# Shaping a minibinder against a bacterial cytochrome c

The starting design was a helical minibinder of 63 residues, which laid its second and third helices against a helical surface of cytochrome c from Pseudomonadota. All structures and binding effects described here were computed rather than measured.

Target sequence: MDMSMPMPMRTDPAGPMKDSRQLVRYPEPMRIHTLANMRDHLATLAQIQEALAHGAFDQASSLAEERLGMSSLQMHGAHELAMYMPKGMQEAGTAMHHTASQFAIVAKDASVTGDLKPVLASLAKLNQTCVACHATYRLH

Starting design: SAYEEAFERVAREFPEISEGDLEILKWEFRAEYEDKGLSLEELVEVFRAELRFFLEIIRRKRQ

Predicted starting complex, target first:
Amino acid sequence: MDMSMPMPMRTDPAGPMKDSRQLVRYPEPMRIHTLANMRDHLATLAQIQEALAHGAFDQASSLAEERLGMSSLQMHGAHELAMYMPKGMQEAGTAMHHTASQFAIVAKDASVTGDLKPVLASLAKLNQTCVACHATYRLH
Amino acid sequence: SAYEEAFERVAREFPEISEGDLEILKWEFRAEYEDKGLSLEELVEVFRAELRFFLEIIRRKRQ
């Protein structure tokens, strides 16, 4: 029989899928620096959540803005990295920084209202920007 | 280019934003807006929104 039917999917869980993310190559010093920045971002997200748990909305706002937000652009040589970054990766980076600044505003407003729900909604959007980039790109 | 012209025109509307920050922002937005077929007027509107947002950020930091 040569019916054009799709083959059944394998049920065997043992074979890992190929990594479909786009490989990005940086000079080694830039790669090391970027990986350190990614660890700092994760630590910052943890510190933000700890601050929210204590009702320290101003602290959460400051952490987000200074370490992740548009204010953090001055501390990073984004121009030098841009020549090694795919255009879509650059767009994802800008989206992350912009979203972090939006979160910082939402968190600052919560210091007045006490309402955690909009803060958590905004934090979820911020985390999704990290997920979107990391689902698409990988460093060598 | 239309990108450079639009950005420089809008930047003059925001004297509170430092020259250093303006240069960084001009570089930061290229991937998103340059070569996307936006007219000069569309780029001006986009940059006004982006720089107004950045101005809000720096004003909040002063408080």

On the binder's second helix, Ile24, Trp27, Glu28 and Phe29 covered a patch that included target Met70, Leu73, Gln74, His79 and Thr94. In the following loop, binder Lys36 formed a salt bridge with target Glu91. Along the third helix, binder Glu50 hydrogen-bonded to target His98, while Phe53, Phe54 and Ile57 presented a nonpolar face to the surface between target Met70 and Ile105. Near the end of that helix, binder Arg60 paired with target Asp109.

## Trial 1: Valine 10 to alanine

Changing binder valine 10 to alanine had a positive predicted effect. Neither side chain at this first-helix position kept a lasting contact with the target. A salt bridge appeared elsewhere, between binder Lys61 and target Glu66. Alanine suits a helix better than the β-branched valine does, so the benefit may have come indirectly through the binder's fold. The variant became the working design.

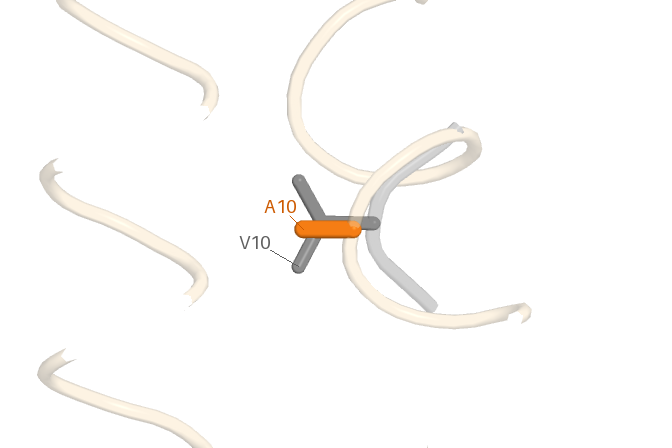
Binder valine 10 to alanine, with the old side chain in gray and the new one in orange; target residues, blue in other close-ups, are too distant to appear. In every panel, a dashed line is a polar contact in that particular model; a bond that most other predictions lack is treated as absent in the text.

## Trial 2: Glutamate 50 to serine

The predicted effect of changing binder glutamate 50 to serine was strongly negative. Glutamate had reached from the third helix to hydrogen-bond with target His98, whereas the variant could not be placed reliably on the target. Serine can also form hydrogen bonds, but it is uncharged and was probably too short to span the gap. Glu50 stayed.

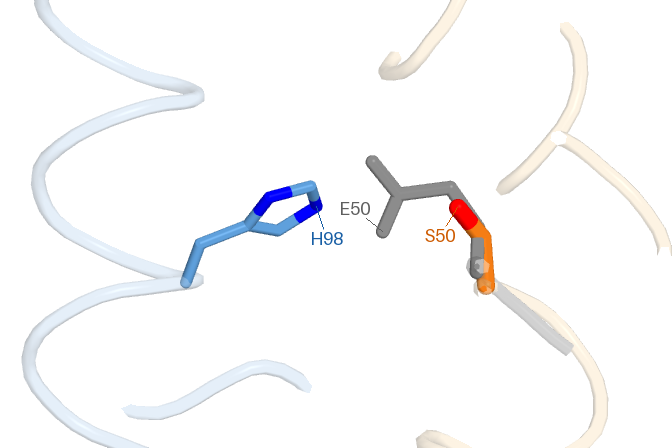
Binder glutamate 50 to serine, beside target His98.

## Trial 3: Glutamate 56 to glutamine

The substitution of binder glutamate 56 to glutamine was essentially neutral in the prediction. Both side chains rested against target Ile105 from the third helix. They are similar in length and shape, which suggests that this contact did not depend on the negative charge. The working design kept glutamate.

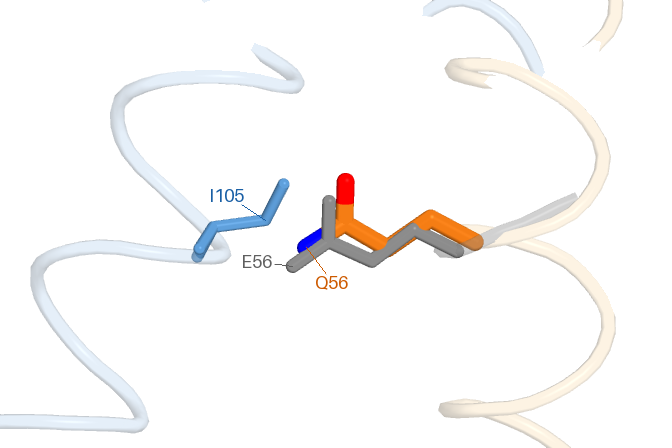
Binder glutamate 56 to glutamine, beside target Ile105.

## Trial 4: Glutamate 32 to lysine

Switching binder glutamate 32 to lysine produced a large negative predicted effect. This loop residue had only grazed target Glu91 and Thr94, yet with lysine no dependable binding arrangement emerged. A positive charge might have seemed a good match for the target's Glu91, so the contacts did not explain the loss. The substitution was discarded.

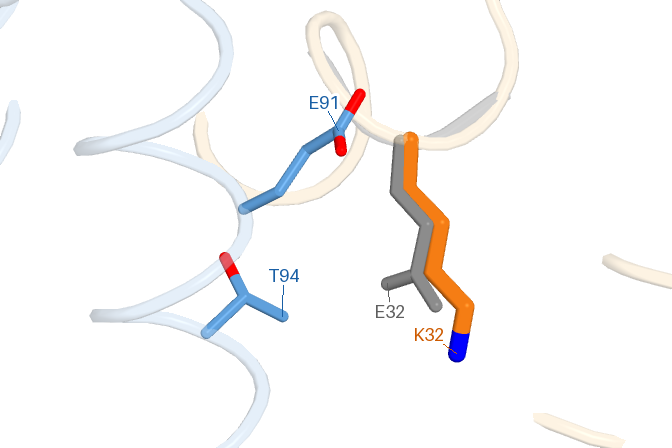
Binder glutamate 32 to lysine, with target Glu91 and Thr94.

## Trial 5: Glutamate 28 to proline

For binder glutamate 28 to proline, the predicted effect was sharply negative. From the second helix, Glu28 had lain against target Leu73 and Thr94 and hydrogen-bonded to the threonine, partly through backbone atoms. With proline, the binder's position became uncertain. Proline lacks both a carboxylate and a backbone amide hydrogen, so it could have removed polar bonding and distorted the helix at once. Glu28 was retained.

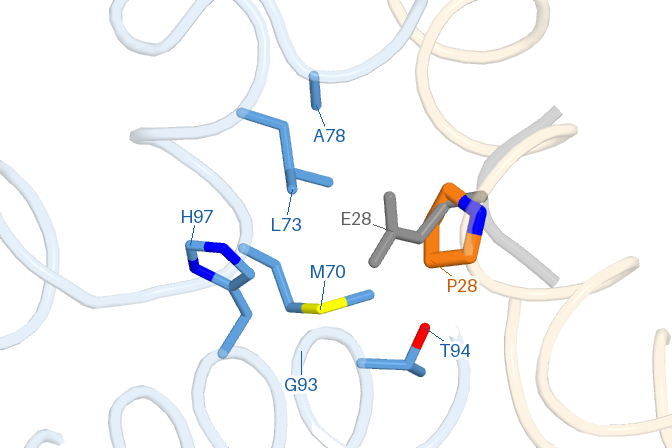
Binder glutamate 28 to proline, among target residues including Leu73, Thr94 and His97.

## Trial 6: Arginine 60 to valine

Changing binder arginine 60 to valine made little predicted difference. Arginine, late in the third helix, had touched target Ile105 and formed a salt bridge with Asp109; valine leaned on target Lys108 instead. Elsewhere, binder Lys61 met target Ser71, and binder Trp27 lost contact with target Ala82. The salt bridge appeared dispensable, or else its loss was offset. The working design was unchanged.

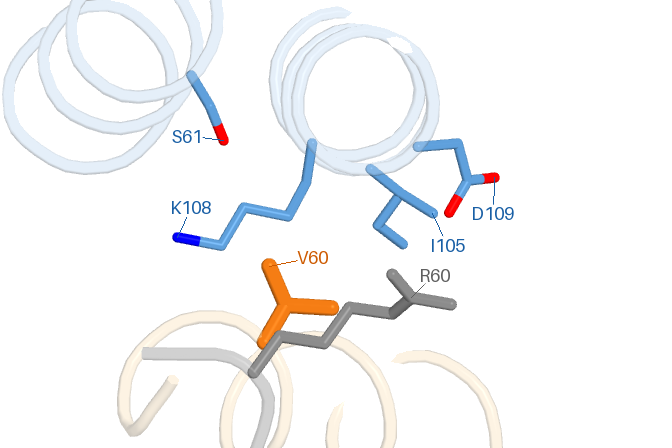
Binder arginine 60 to valine, with target Ser61, Ile105, Lys108 and Asp109.

## Trial 7: Glutamate 28 to serine

A strongly negative predicted effect followed the change of binder glutamate 28 to serine. Where glutamate had fitted against target Leu73 and bonded to Thr94, serine left the complex poorly defined. Serine keeps its backbone amide hydrogen, so proline's unusual backbone was unlikely to be the whole explanation for the earlier loss. Glutamate's reach, charge or both seemed to matter, and it stayed in place.

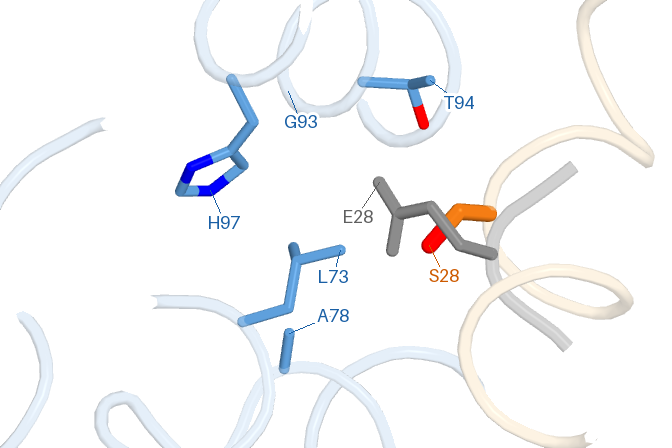
Binder glutamate 28 to serine, with target Leu73, Ala78, Gly93, Thr94 and His97.

## Trial 8: Glutamine 63 to tyrosine

The predicted effect was negative when binder glutamine 63 was changed to tyrosine. This residue, the last in the chain, only brushed target Lys108 in either form. The aromatic ring gained no firmer hold, but the contacts gave no clear reason for the decline. Gln63 was kept.

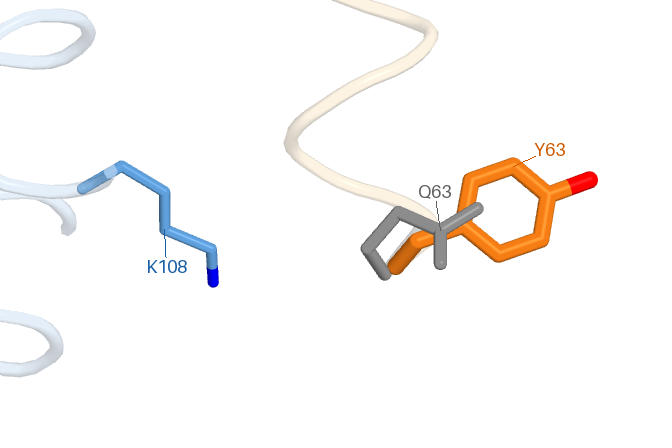
Binder glutamine 63 to tyrosine, near target Lys108.

## Trial 9: Phenylalanine 54 to leucine

Converting binder phenylalanine 54 to leucine had a heavily negative predicted effect. The third-helix ring had pressed against target Met70, and without it the binder found no convincing placement. Methionine's polarizable sulfur interacts well with aromatic rings. Leucine is also hydrophobic, but its smaller, branched side chain probably could not supply the same broad surface. Phe54 remained.

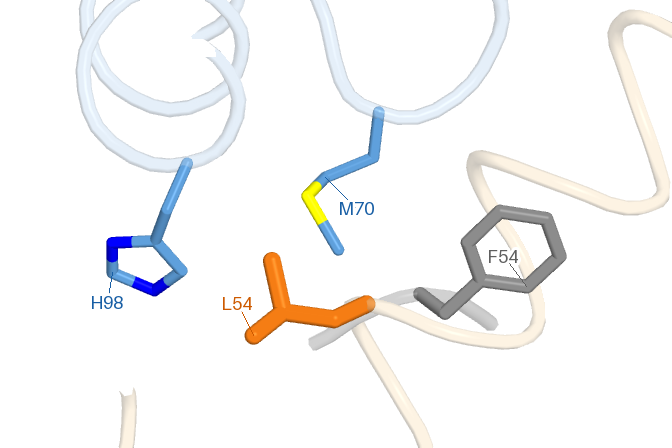
Binder phenylalanine 54 to leucine, with target Met70 and His98.

## Trial 10: Arginine 60 to asparagine

For binder arginine 60 to asparagine, the predicted effect was strongly positive. Asparagine gave up the salt bridge to target Asp109 but kept the contact with Ile105 and added one with Lys108, combining packing that arginine and valine had each made only in part. A compact, neutral amide may have fitted here without bringing a positive charge close to the target's lysine. Valine was also uncharged, so charge removal alone seemed insufficient. Asn60 joined Ala10 in the working design.

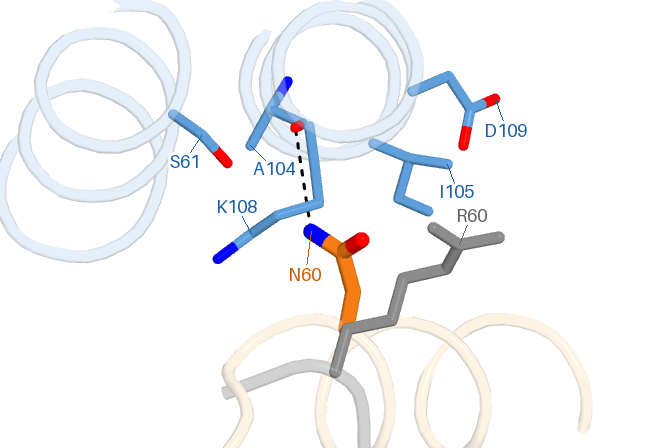
Binder arginine 60 to asparagine, with target Ser61, Ala104, Ile105, Lys108 and Asp109.

## Trial 11: Phenylalanine 53 to histidine

Changing binder phenylalanine 53 to histidine was strongly negative in the prediction. Phenylalanine had extended from the third helix across target His98, Ser101, Gln102 and Ile105. The histidine variant had no well-defined seat on the target, perhaps because its smaller, more polar ring covered this stretch of helix poorly. The working design kept Phe53.

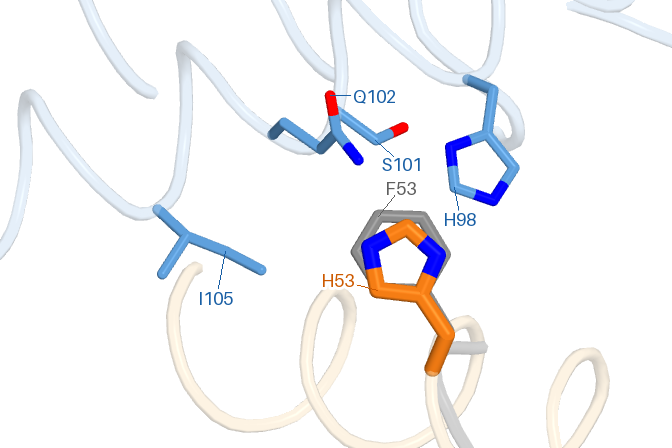
Binder phenylalanine 53 to histidine, laid onto the earlier design's pose with target His98, Ser101, Gln102 and Ile105.

## Trial 12: Phenylalanine 53 to asparagine

The substitution of binder phenylalanine 53 to asparagine also had a large negative predicted effect. No trustworthy arrangement replaced the ring's fit between target His98 and Ile105. The small amide that suited binder position 60 probably offered too little nonpolar surface here, and it was not adopted.

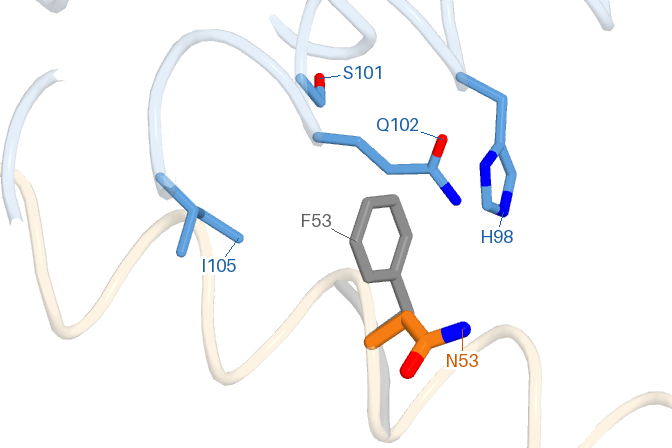
Binder phenylalanine 53 to asparagine, superimposed on the earlier design's pose with target His98, Ser101, Gln102 and Ile105.

## Trial 13: Phenylalanine 53 to tyrosine

When binder phenylalanine 53 was changed to tyrosine, the predicted effect was again strongly negative. Tyrosine preserved the ring and added only a hydroxyl, yet the binding geometry became unreliable. The site formed by target His98, Ser101, Gln102 and Ile105 may have lacked room or a bonding partner for that group. Together, the replacements pointed to a closely fitted, nonpolar ring, and Phe53 stayed.

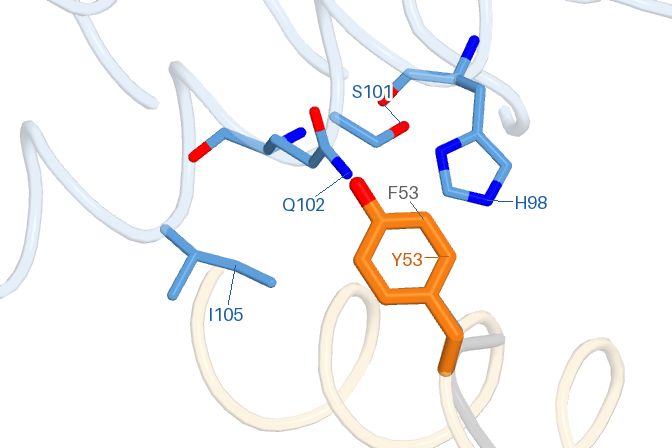
Binder phenylalanine 53 to tyrosine, overlaid on the earlier design's pose with target His98, Ser101, Gln102 and Ile105.

## Trial 14: Glutamate 28 to aspartate

Shortening binder glutamate 28 to aspartate gave a sharply negative predicted effect. In the working design, glutamate still lay against target Leu73 and Thr94 and hydrogen-bonded to the latter; the variant could not be positioned with confidence. Aspartate has the same charge with one methylene fewer, so charge alone was evidently not enough. Reach probably mattered, although aspartate's weaker helix preference may have contributed. Glu28 was preserved.

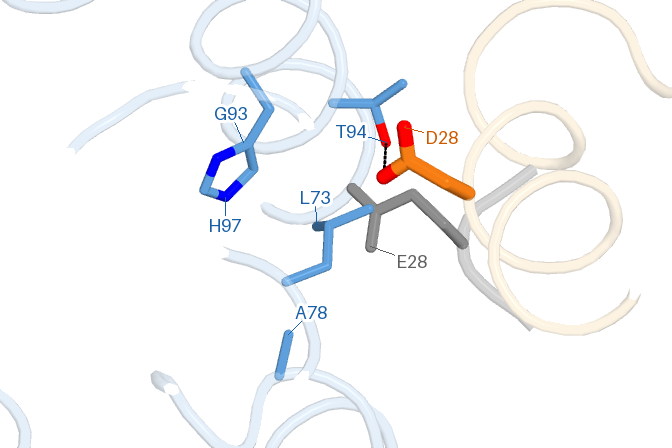
Binder glutamate 28 to aspartate, with target Leu73, Ala78, Gly93, Thr94 and His97.

## Trial 15: Glutamate 32 to proline

Switching binder glutamate 32 to proline produced a positive predicted effect. Like glutamate, proline only skimmed target Glu91 and Thr94, but the neighboring binder Ala31 now settled against Glu91. Proline restricts backbone rotation and may have held this loop in a favorable shape, something the flexible lysine could not do. Pro32 was carried into the working design.

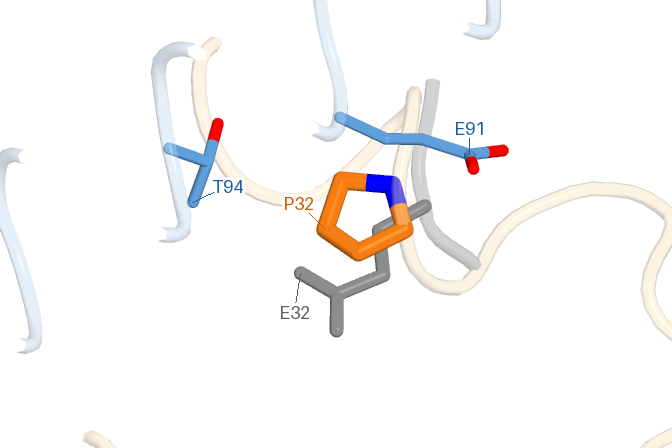
Binder glutamate 32 to proline, with target Glu91 and Thr94.

## Trial 16: Isoleucine 24 to valine

Trimming binder isoleucine 24 to valine had a negligible predicted effect. Both β-branched side chains reached target Leu73 and Gln74 from the second helix, which suggests that isoleucine's extra carbon contributed little. The working design retained Ile24.

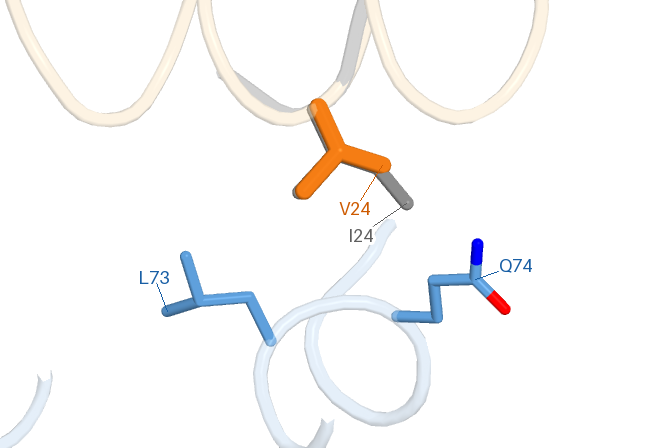
Binder isoleucine 24 to valine, beside target Leu73 and Gln74.

## Trial 17: Isoleucine 57 to valine

For binder isoleucine 57 to valine, the predicted effect was roughly neutral. Isoleucine, on the third helix, had touched target Glu65, Met70 and Ser101, whereas valine reached only Glu65. Meanwhile, binder Asn60 gained a hydrogen bond to the backbone of target Ala104, which may have compensated for the lost packing. Ile57 was kept.

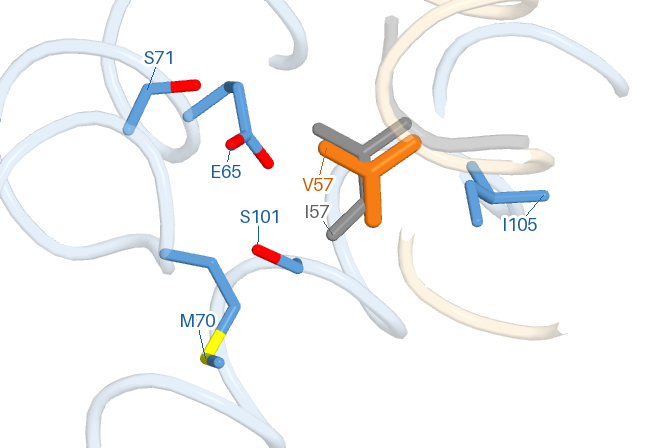
Binder isoleucine 57 to valine, among target residues including Glu65, Met70 and Ser101.

## The final design

The best design overall carried valine 10 to alanine, glutamate 32 to proline and arginine 60 to asparagine. Their combined predicted effect was strongly positive relative to the start, and the interface was modelled with confidence.

Final design: SAYEEAFERAAREFPEISEGDLEILKWEFRAPYEDKGLSLEELVEVFRAELRFFLEIIRNKRQ

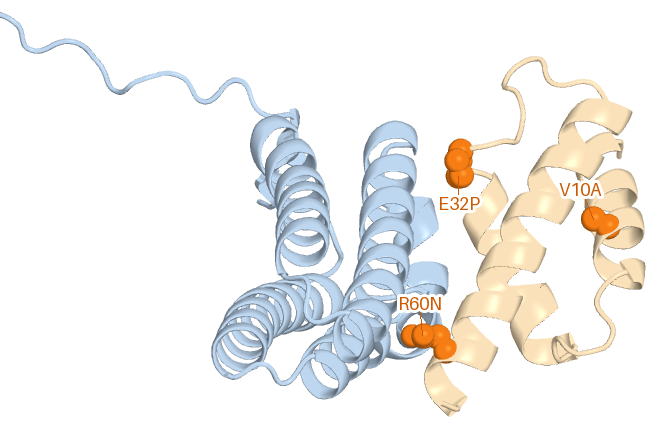
The final complex, with the target in pale blue, the binder in pale orange and the side chains that differ from the start as orange spheres.

## What this target wants from a binder

The predictions favored an interface built on binder Phe53 and Phe54, one lying between target His98 and Ile105 and the other against target Met70. They also favored full-length glutamates at binder positions 28 and 50, hydrogen-bonded to target Thr94 and His98 respectively. The changes to avoid were shortening either glutamate, placing proline at 28, adding polarity at 53 and exchanging the ring at 54 for leucine.

Around this core, the binder tolerated valine at 24 or 57 and glutamine at 56, while lysine at 32 and tyrosine at 63 were disfavored. The predicted gains lay outside the core, in a helix-forming alanine at binder position 10, a proline in the loop at 32, and a compact, neutral asparagine at 60 facing target Ile105 and Lys108.